# Fitting a helical minibinder to a DUF4375 protein

The site on this DUF4375 domain-containing protein from Nitrosomonas posed a mixed chemical problem. Its strands presented hydrophobic side chains, while the neighbouring loops carried acids, small polar residues and exposed backbone. A binder had to cover the first kind of surface while accommodating groups that normally hydrogen-bond to water. All structures and binding outcomes here were computed predictions, and none was measured experimentally.

Target sequence: MDKKTLCSDWEFSEPSWTPHASNCGDSLIAFIAMSNTAQFFCGITQSAIADCFGTTDLPESAMDAYKAYAPRIHAVAVELIKKGDVHGSGYYLITSELARHYFL

Starting binder, 83 residues: SNIGGVSLEPGMTADEIMDRIIEADEEIRTHPRMRRAFRRLLRDLTERAARQRGLPDASQFLREYLALLLQFAKQFARRFRRQ

Structure prediction before any mutation:
Amino acid sequence: MDKKTLCSDWEFSEPSWTPHASNCGDSLIAFIAMSNTAQFFCGITQSAIADCFGTTDLPESAMDAYKAYAPRIHAVAVELIKKGDVHGSGYYLITSELARHYFL
Amino acid sequence: SNIGGVSLEPGMTADEIMDRIIEADEEIRTHPRMRRAFRRLLRDLTERAARQRGLPDASQFLREYLALLLQFAKQFARRFRRQ
Repeated sequence: MDKKTLCSDWEFSEPSWTPHASNCGDSLIAFIAMSNTAQFFCGITQSAIADCFGTTDLPESAMDAYKAYAPRIHAVAVELIKKGDVHGSGYYLITSELARHYFL
Repeated sequence: SNIGGVSLEPGMTADEIMDRIIEADEEIRTHPRMRRAFRRLLRDLTERAARQRGLPDASQFLREYLALLLQFAKQFARRFRRQ
């Protein structure tokens, strides 16, 4: 059973590895969150994934962790969107600090 | 080196880049109402992000996230059909 009830009003794009997200200070996994009315650029930094999910520096490892924990990552992104907590990069961005708050 | 068969030249405008993304997806490029809806959505999404980042226009954002936007096109087509 997937987590449809947790994010029932939202859909999410497939993730994309973004190694040169210069305004984020890190590489990140980017995705788009979609409500019935709007779409939002979201991401989780490589550092946040490593800190919370114990991955290596390899993009493949980070992407595997994303896929394993996607419902939790998506729920945090939706919370950031609902709060209007947009990062200076233009993303609703899950940094290491935010990830430690929400996942640990 | 190219992403989904799409390569971008230096100096392309945001509109030209959006055209390339649209043309890369067979369903969107061949369905006039879907094409118009996706272009509007893509413009609104990327211009909003560019403004929050302090960029003058969406072209840099479109280039940086080309792979994500190409994947998004396929999912948009599925969502459009459900309406």

The binder met the target with its third and fourth helices. Helix 3 lay against target Gln39, Phe40 and Phe41 and reached the loop around Val86. Helix 4 ran from target Phe41 and Tyr91 across Ile32 and Met34 to the acidic loop containing Glu11 and Glu14. Each candidate carried mutations of the parent sequence, meaning the best binder up to that point.

## The loop rim and the central strands

The first candidate combined Gln52Tyr and Arg53Val, and the modelled interaction became much weaker. In the parent sequence, Gln52 had rested against target Val86, and Arg53 against target Asn23 and Ser89. The candidate could not be placed reliably, so there were no new contacts to explain the loss.

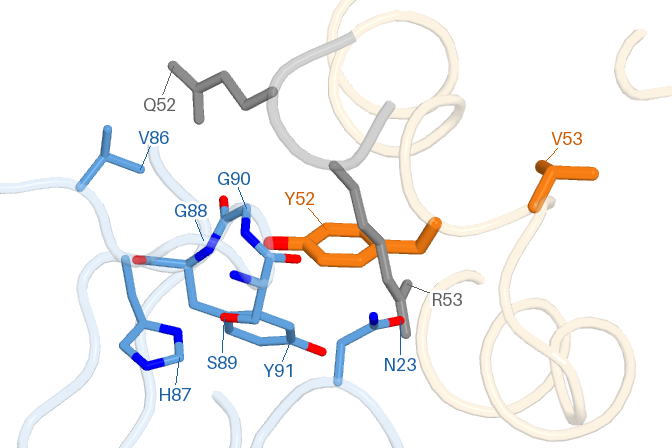
Gln52Tyr and Arg53Val laid onto the parent pose, with old side chains gray, new ones orange, and target residues, including Asn23, Val86 and Ser89, blue. Here and below, any dashes link polar atoms that lie close in one sampled model; the text counts only contacts that most of the models share.

Phe61Thr with Leu68Phe left the modelled interaction about the same, and the parent sequence was kept. Thr61 scarcely reached target Phe41, which the original ring had contacted, while Phe68 retained leucine's target partners: Ser16, Ala30, Phe31, Ile32 and Phe41. Binder Asp44 gained a hydrogen bond to the target Gln39 backbone, and Tyr65 lost its bond to target Tyr91. Opposing effects may have cancelled.

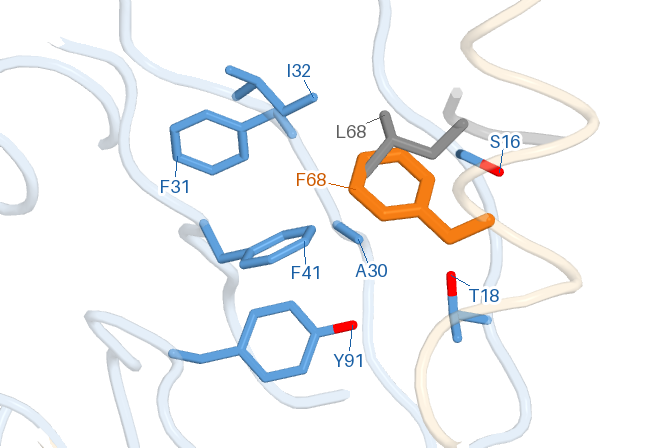
Leu68Phe among target Ser16, Ala30, Phe31, Ile32 and Phe41.

On its own, Phe72Leu weakened the modelled interaction. Leucine still touched target Ile32 and Met34, but neighbouring binder Gln71 lost its hydrogen bond to the target Pro15 backbone. The broad aromatic ring probably covered this hydrophobic patch better than a smaller, branched side chain.

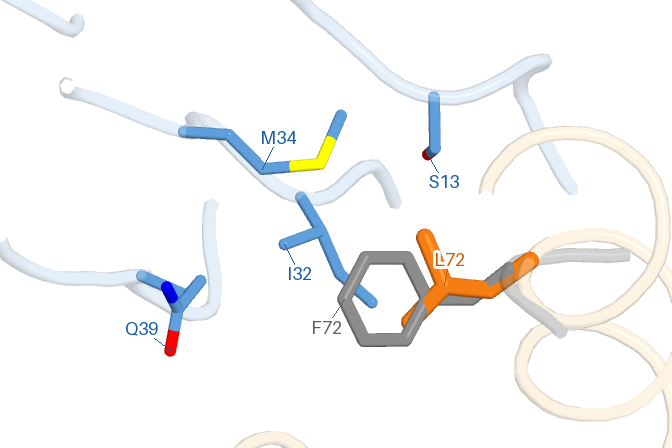
Phe72Leu beside target Ile32 and Met34.

The modelled interaction also weakened with Leu45Met and Glu64Met. Met45 kept leucine's contacts with target Gln39 and Phe41 but exchanged Phe40 for Ile32, while position 64 stayed at the margin of the interface. Flexible methionine may have fitted the strand less snugly, although the two mutations were not separated.

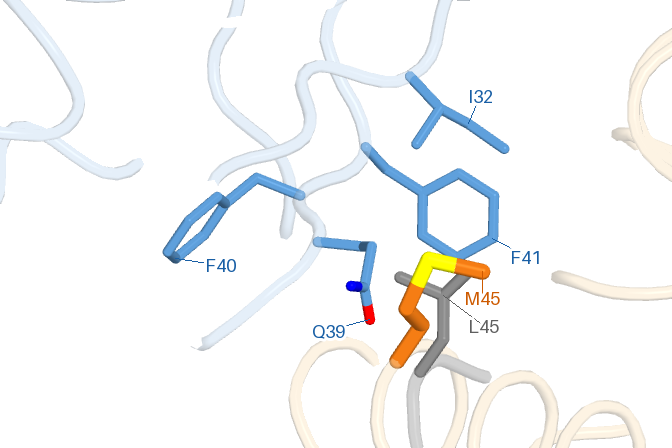
Leu45Met with target Ile32, Gln39, Phe40 and Phe41.

Pairing Leu41Ala with Phe61Val made the modelled interaction much stronger, and this candidate became the parent sequence. Both smaller residues kept their partners, binder Ala41 against target Gln39 and Val61 against target Phe41. Elsewhere, binder Phe72 reached target Gln39, and Gln75 and Arg79 gained hydrogen bonds to target Glu11 and Asn36, respectively, although some rim contacts disappeared. Reduced bulk may have let the helices settle more comfortably.

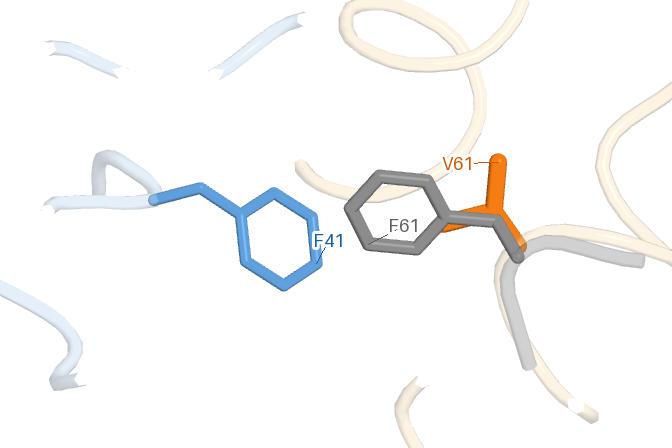
Phe61Val next to target Phe41.

## The acidic loop and the adjoining hydrophobic patch

With Glu64Ala and Gln71His, the modelled interaction was much weaker. Glu64 had made no consistent target contact, whereas Gln71 had lain against target Glu14. That cast some suspicion on the histidine, but without a dependable pose the cause remained unresolved.

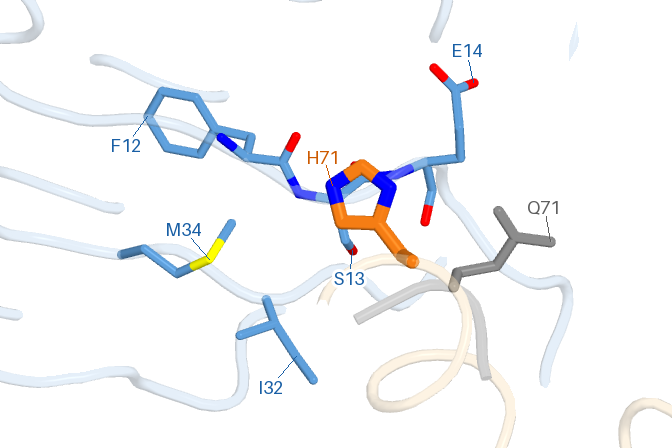
Gln71His laid onto the parent pose near target Phe12, Ser13 and Glu14.

Phe72Ile together with Gln75Phe greatly weakened the modelled interaction. Ile72 held on to target Ile32 but lost the ring's reach to Met34 and Gln39. Phe75 still met target Phe12, Ser13 and Met34, yet could not replace glutamine's hydrogen bond to Glu11. Binder Leu68 also lost target Ser16 and Phe31. A ring one helical turn away apparently could not stand in for Phe72.

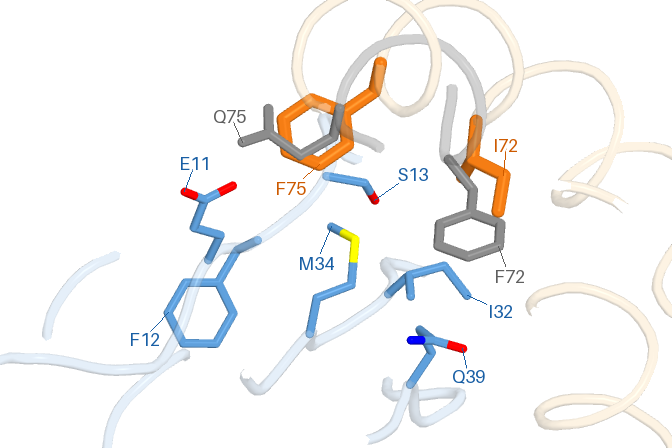
Phe72Ile and Gln75Phe facing target Glu11, Phe12, Ile32, Met34 and Gln39.

A candidate carrying Asp44Leu and Phe72Glu gave a much weaker modelled interaction. Asp44 had only grazed target Gln39, and Leu44 found no steady partner. Glu72 put a carboxylate against target Ile32 and Met34, which offered little to repay the likely cost of shedding its water. The pose shifted, giving helix 3 new hydrogen bonds while binder Leu45 lost target Ile32 and Phe40.

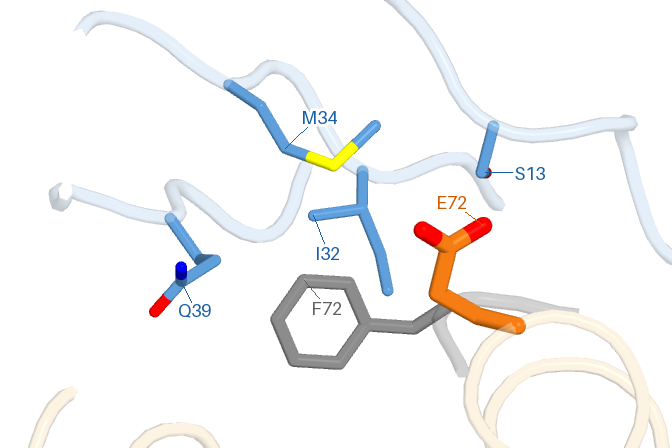
Phe72Glu near target Ile32, Met34 and Gln39.

The single mutation Gln75Leu strengthened the modelled interaction and was carried into the parent sequence. Leucine gave up the hydrogen bond to target Glu11 but stayed against that residue, kept Phe12, Ser13 and Met34, and added Ile32. Binder Phe76 and Arg79 now touched target Met34, and Asp44 hydrogen-bonded to target Gln39. Nonpolar packing where loop met strand seemed to be worth more than glutamine's polar contact.

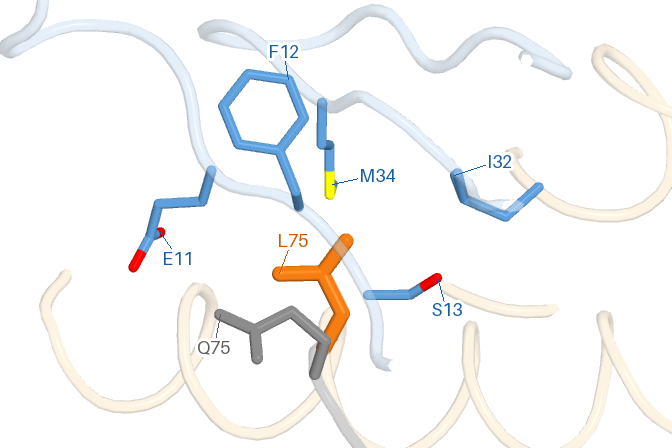
Gln75Leu among target Glu11, Phe12, Ser13, Ile32 and Met34.

Leu68Phe, this time alone, made the modelled interaction much weaker. The ring retained target Ser16, Ala30, Phe31 and Ile32 but lost Phe41. Further along the helix, Gln71 lost target Glu14 and Leu75 lost target Ile32, suggesting that the extra bulk disturbed its seating. Phe68 had been tolerated alongside Thr61 in the starting binder, so its cost may have depended on the surrounding sequence or been masked there.

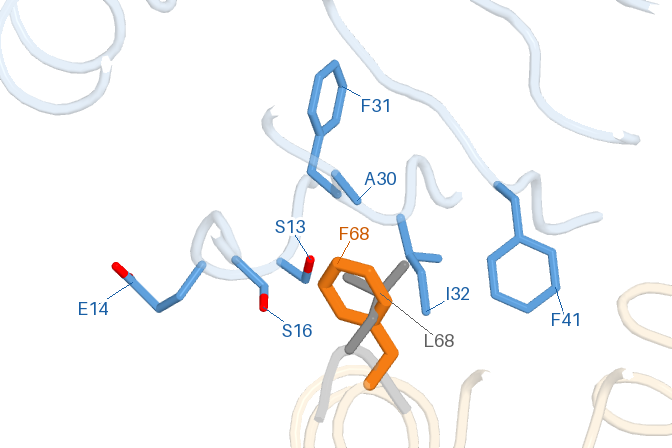
Leu68Phe with target Glu14, Ser16, Ala30, Phe31, Ile32 and Phe41.

Gln71Arg and Leu75Tyr together produced a weaker modelled interaction. Position 71 moved from target Glu14 to Ser16, and the arginine formed no salt bridge. Tyr75 hydrogen-bonded to target Glu11 but lacked leucine's contact with Ile32, while binder Phe72 lost target Gln39. The added hydrogen bond apparently did not make up for the altered packing.

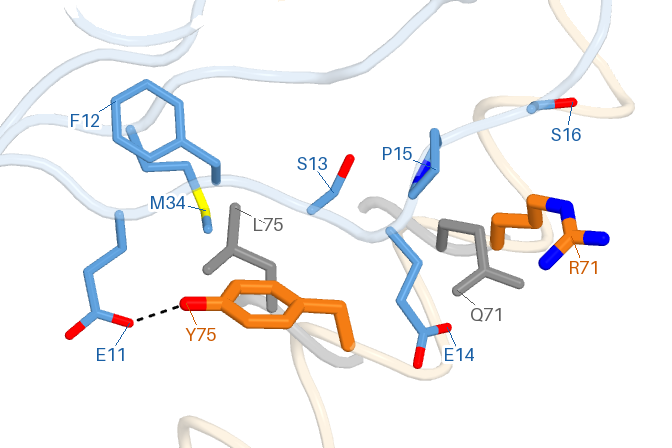
Gln71Arg and Leu75Tyr beside target Glu11, Glu14, Ser16 and Met34.

## The loops on either flank

When Gln52Tyr was tried alone, the modelled interaction was essentially unchanged, and the parent sequence kept glutamine. Both side chains lay against target Val86, Gly88 and Gly90, so this loop seemed to accept a ring without rewarding it. Arg53Val thus became the likelier source of the first candidate's loss, although the parent sequence had since changed.

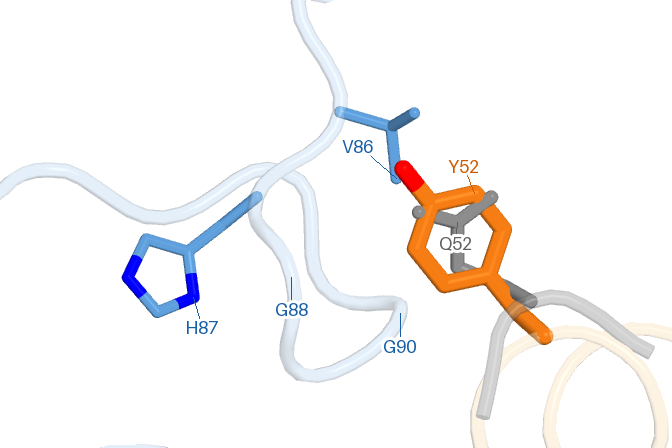
Gln52Tyr along target Val86, His87, Gly88 and Gly90.

Combining Leu75Arg with Arg78Tyr weakened the modelled interaction. Arg75 made a salt bridge to target Glu14 and a hydrogen bond to the Phe12 backbone, but did not reach Ile32, and binder Phe76 lost target Met34. Position 78 only brushed the loop before and after. Matching the loop's charge was not enough in this pair, perhaps because it sacrificed hydrophobic coverage.

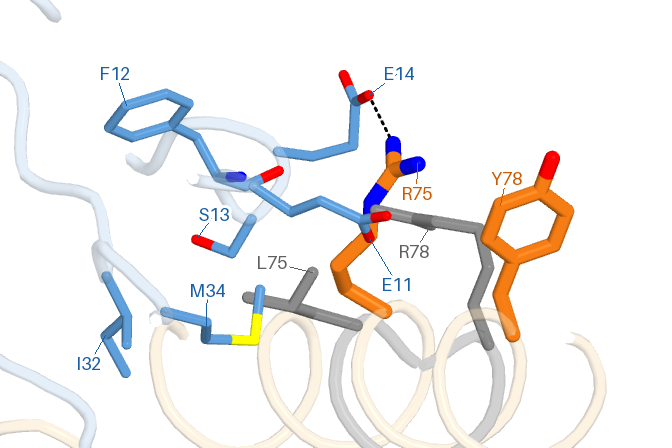
Leu75Arg and Arg78Tyr near target Glu11, Phe12, Glu14 and Met34.

Under Leu75Met, the modelled interaction became weaker. Methionine preserved the contacts with target Glu11, Phe12, Ser13 and Met34, losing only Ile32. Because both side chains were nonpolar, this isolated change suggested that leucine's compact, branched shape mattered as well as its hydrophobicity.

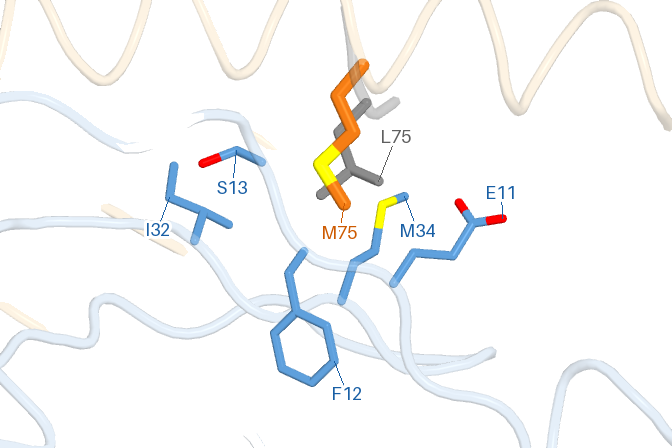
Leu75Met with target Glu11, Phe12, Ser13, Ile32 and Met34.

Ala41Leu plus Arg79His yielded a weaker modelled interaction. Binder Leu41 pressed more fully against target Gln39, while Gln52, further along the same helix, lost target Val86 and Gly90. His79 kept target Met34 but replaced arginine's salt bridge to Glu11 with a hydrogen bond. Either the restored bulk or the lost charge pairing could have been responsible.

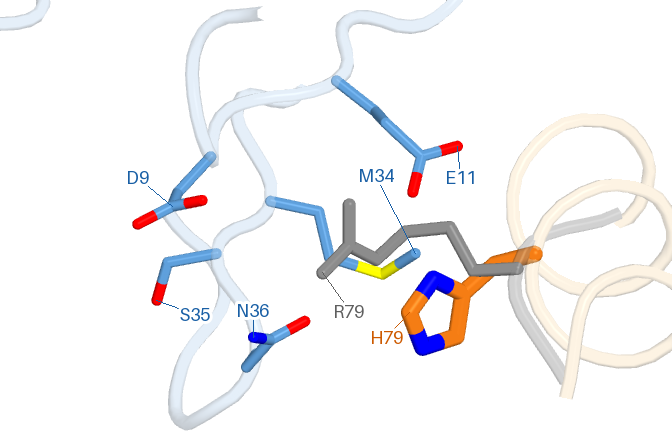
Arg79His beside target Glu11, Met34, Ser35 and Asn36.

## The surface around target Phe41 and its borders

Thr46Met and Leu68Tyr left the modelled interaction much weaker. Both original residues had touched target Phe41, with Leu68 also sitting over Ser16 and the strand from Ala30 to Ile32. No trustworthy pose emerged. Crowding by tyrosine would have been consistent with the lone Leu68Phe result, but Met46 could also have contributed.

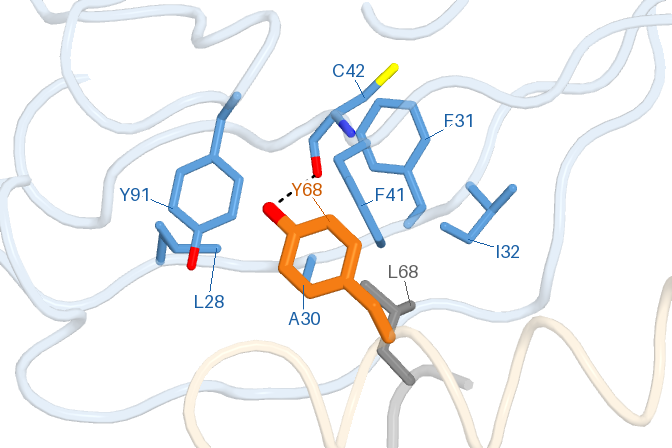
Leu68Tyr laid onto the parent pose among target Ala30, Phe31, Ile32, Phe41 and Tyr91.

With Tyr65Asn and Gln71Lys, the modelled interaction grew stronger, and both entered the parent sequence. Asn65 stayed against target Phe41 and hydrogen-bonded to Tyr91, where tyrosine had leaned on Tyr91 and bonded to the Ser89 backbone. Lys71 kept target Glu14 and added Pro15, including a backbone hydrogen bond. Either polar arrangement might have supplied the gain. Binder Leu75 lost target Ile32, so that contact alone was unlikely to explain leucine's advantage.

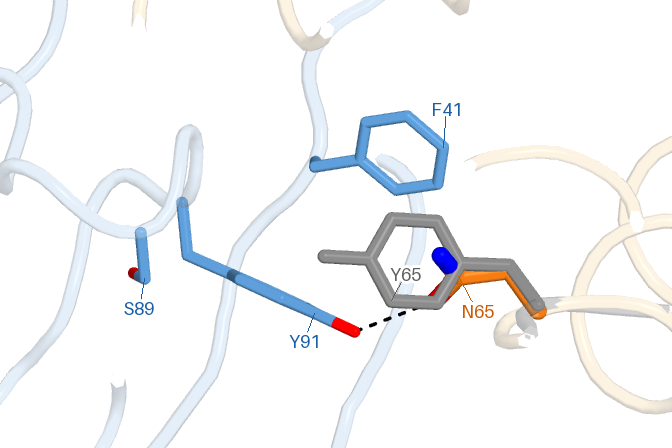
Tyr65Asn with target Phe41, Ser89 and Tyr91.

Introducing Leu45Trp and Leu75Trp greatly weakened the modelled interaction. Trp45 kept target Phe41 and hydrogen-bonded to the Gly90 backbone, but gave up Ile32, Gln39 and Phe40. Trp75 retained target Met34 and lost the acidic loop. Despite new contacts at target Ser22 and Asn23, binder Ala41, Thr46 and Arg48 lost interactions with the strand, suggesting that one or both indoles were too large.

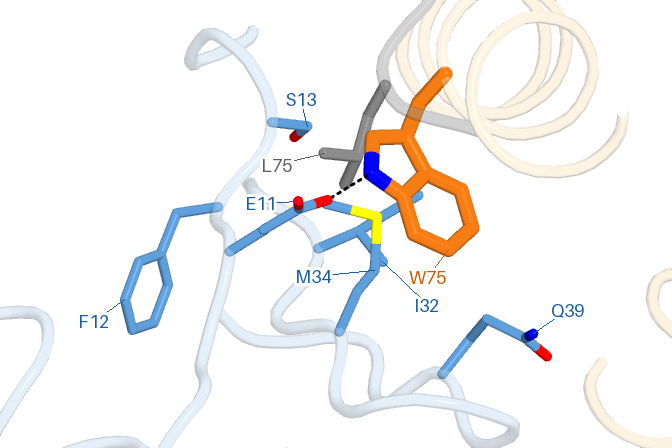
Leu75Trp near target Glu11, Phe12, Ser13, Ile32 and Met34.

## The interface as a whole

The best design was the candidate that added Tyr65Asn and Gln71Lys to the inherited Leu41Ala, Phe61Val and Gln75Leu. Its modelled interaction was much stronger than the starting binder's, and its interface was predicted with confidence.

Final sequence: SNIGGVSLEPGMTADEIMDRIIEADEEIRTHPRMRRAFRRALRDLTERAARQRGLPDASQVLRENLALLLKFAKLFARRFRRQ

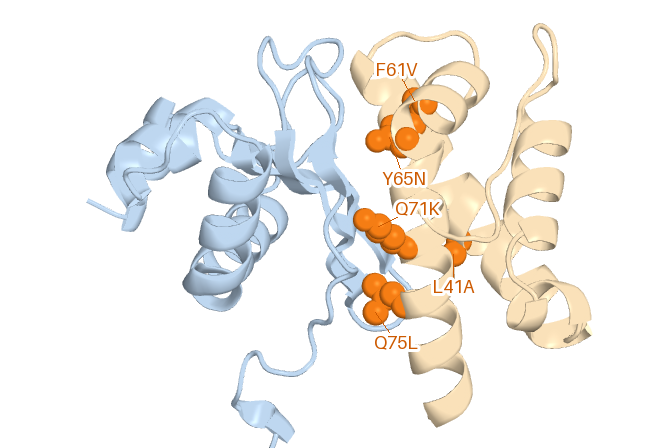
The final complex, with the target pale blue, the binder pale orange and side chains that differ from the start shown as orange spheres.

The predictions favored a closely sized hydrophobic centre: binder Leu45 over target Gln39 to Phe41, Leu68 over Ala30 to Ile32 and Phe41, Phe72 across Ile32 and Met34, and Leu75 between Met34 and the acidic loop. Single mutations supported the choices at 68, 72 and 75, whereas the evidence for Leu45 came from pairs. Small side chains at binder positions 41 and 61 were favored together, as were Asn65 and Lys71, which hydrogen-bonded to target Tyr91 and the Pro15 backbone.

At the rim, the favored design kept binder Asp44 and Arg48 hydrogen-bonded to target Gln39, Arg53 against target Ser89, and Arg79 and Arg82 in salt bridges with target Glu11, though none of these was tested alone. Position 52 accepted glutamine or tyrosine. The predictions generally argued against enlarging Leu68, removing the ring at 72, or using glutamine or methionine at 75. On the less certain evidence of paired mutations, they also disfavored an acid at 72, aromatic residues or arginine at 75, methionine or tryptophan at 45, and valine at 53.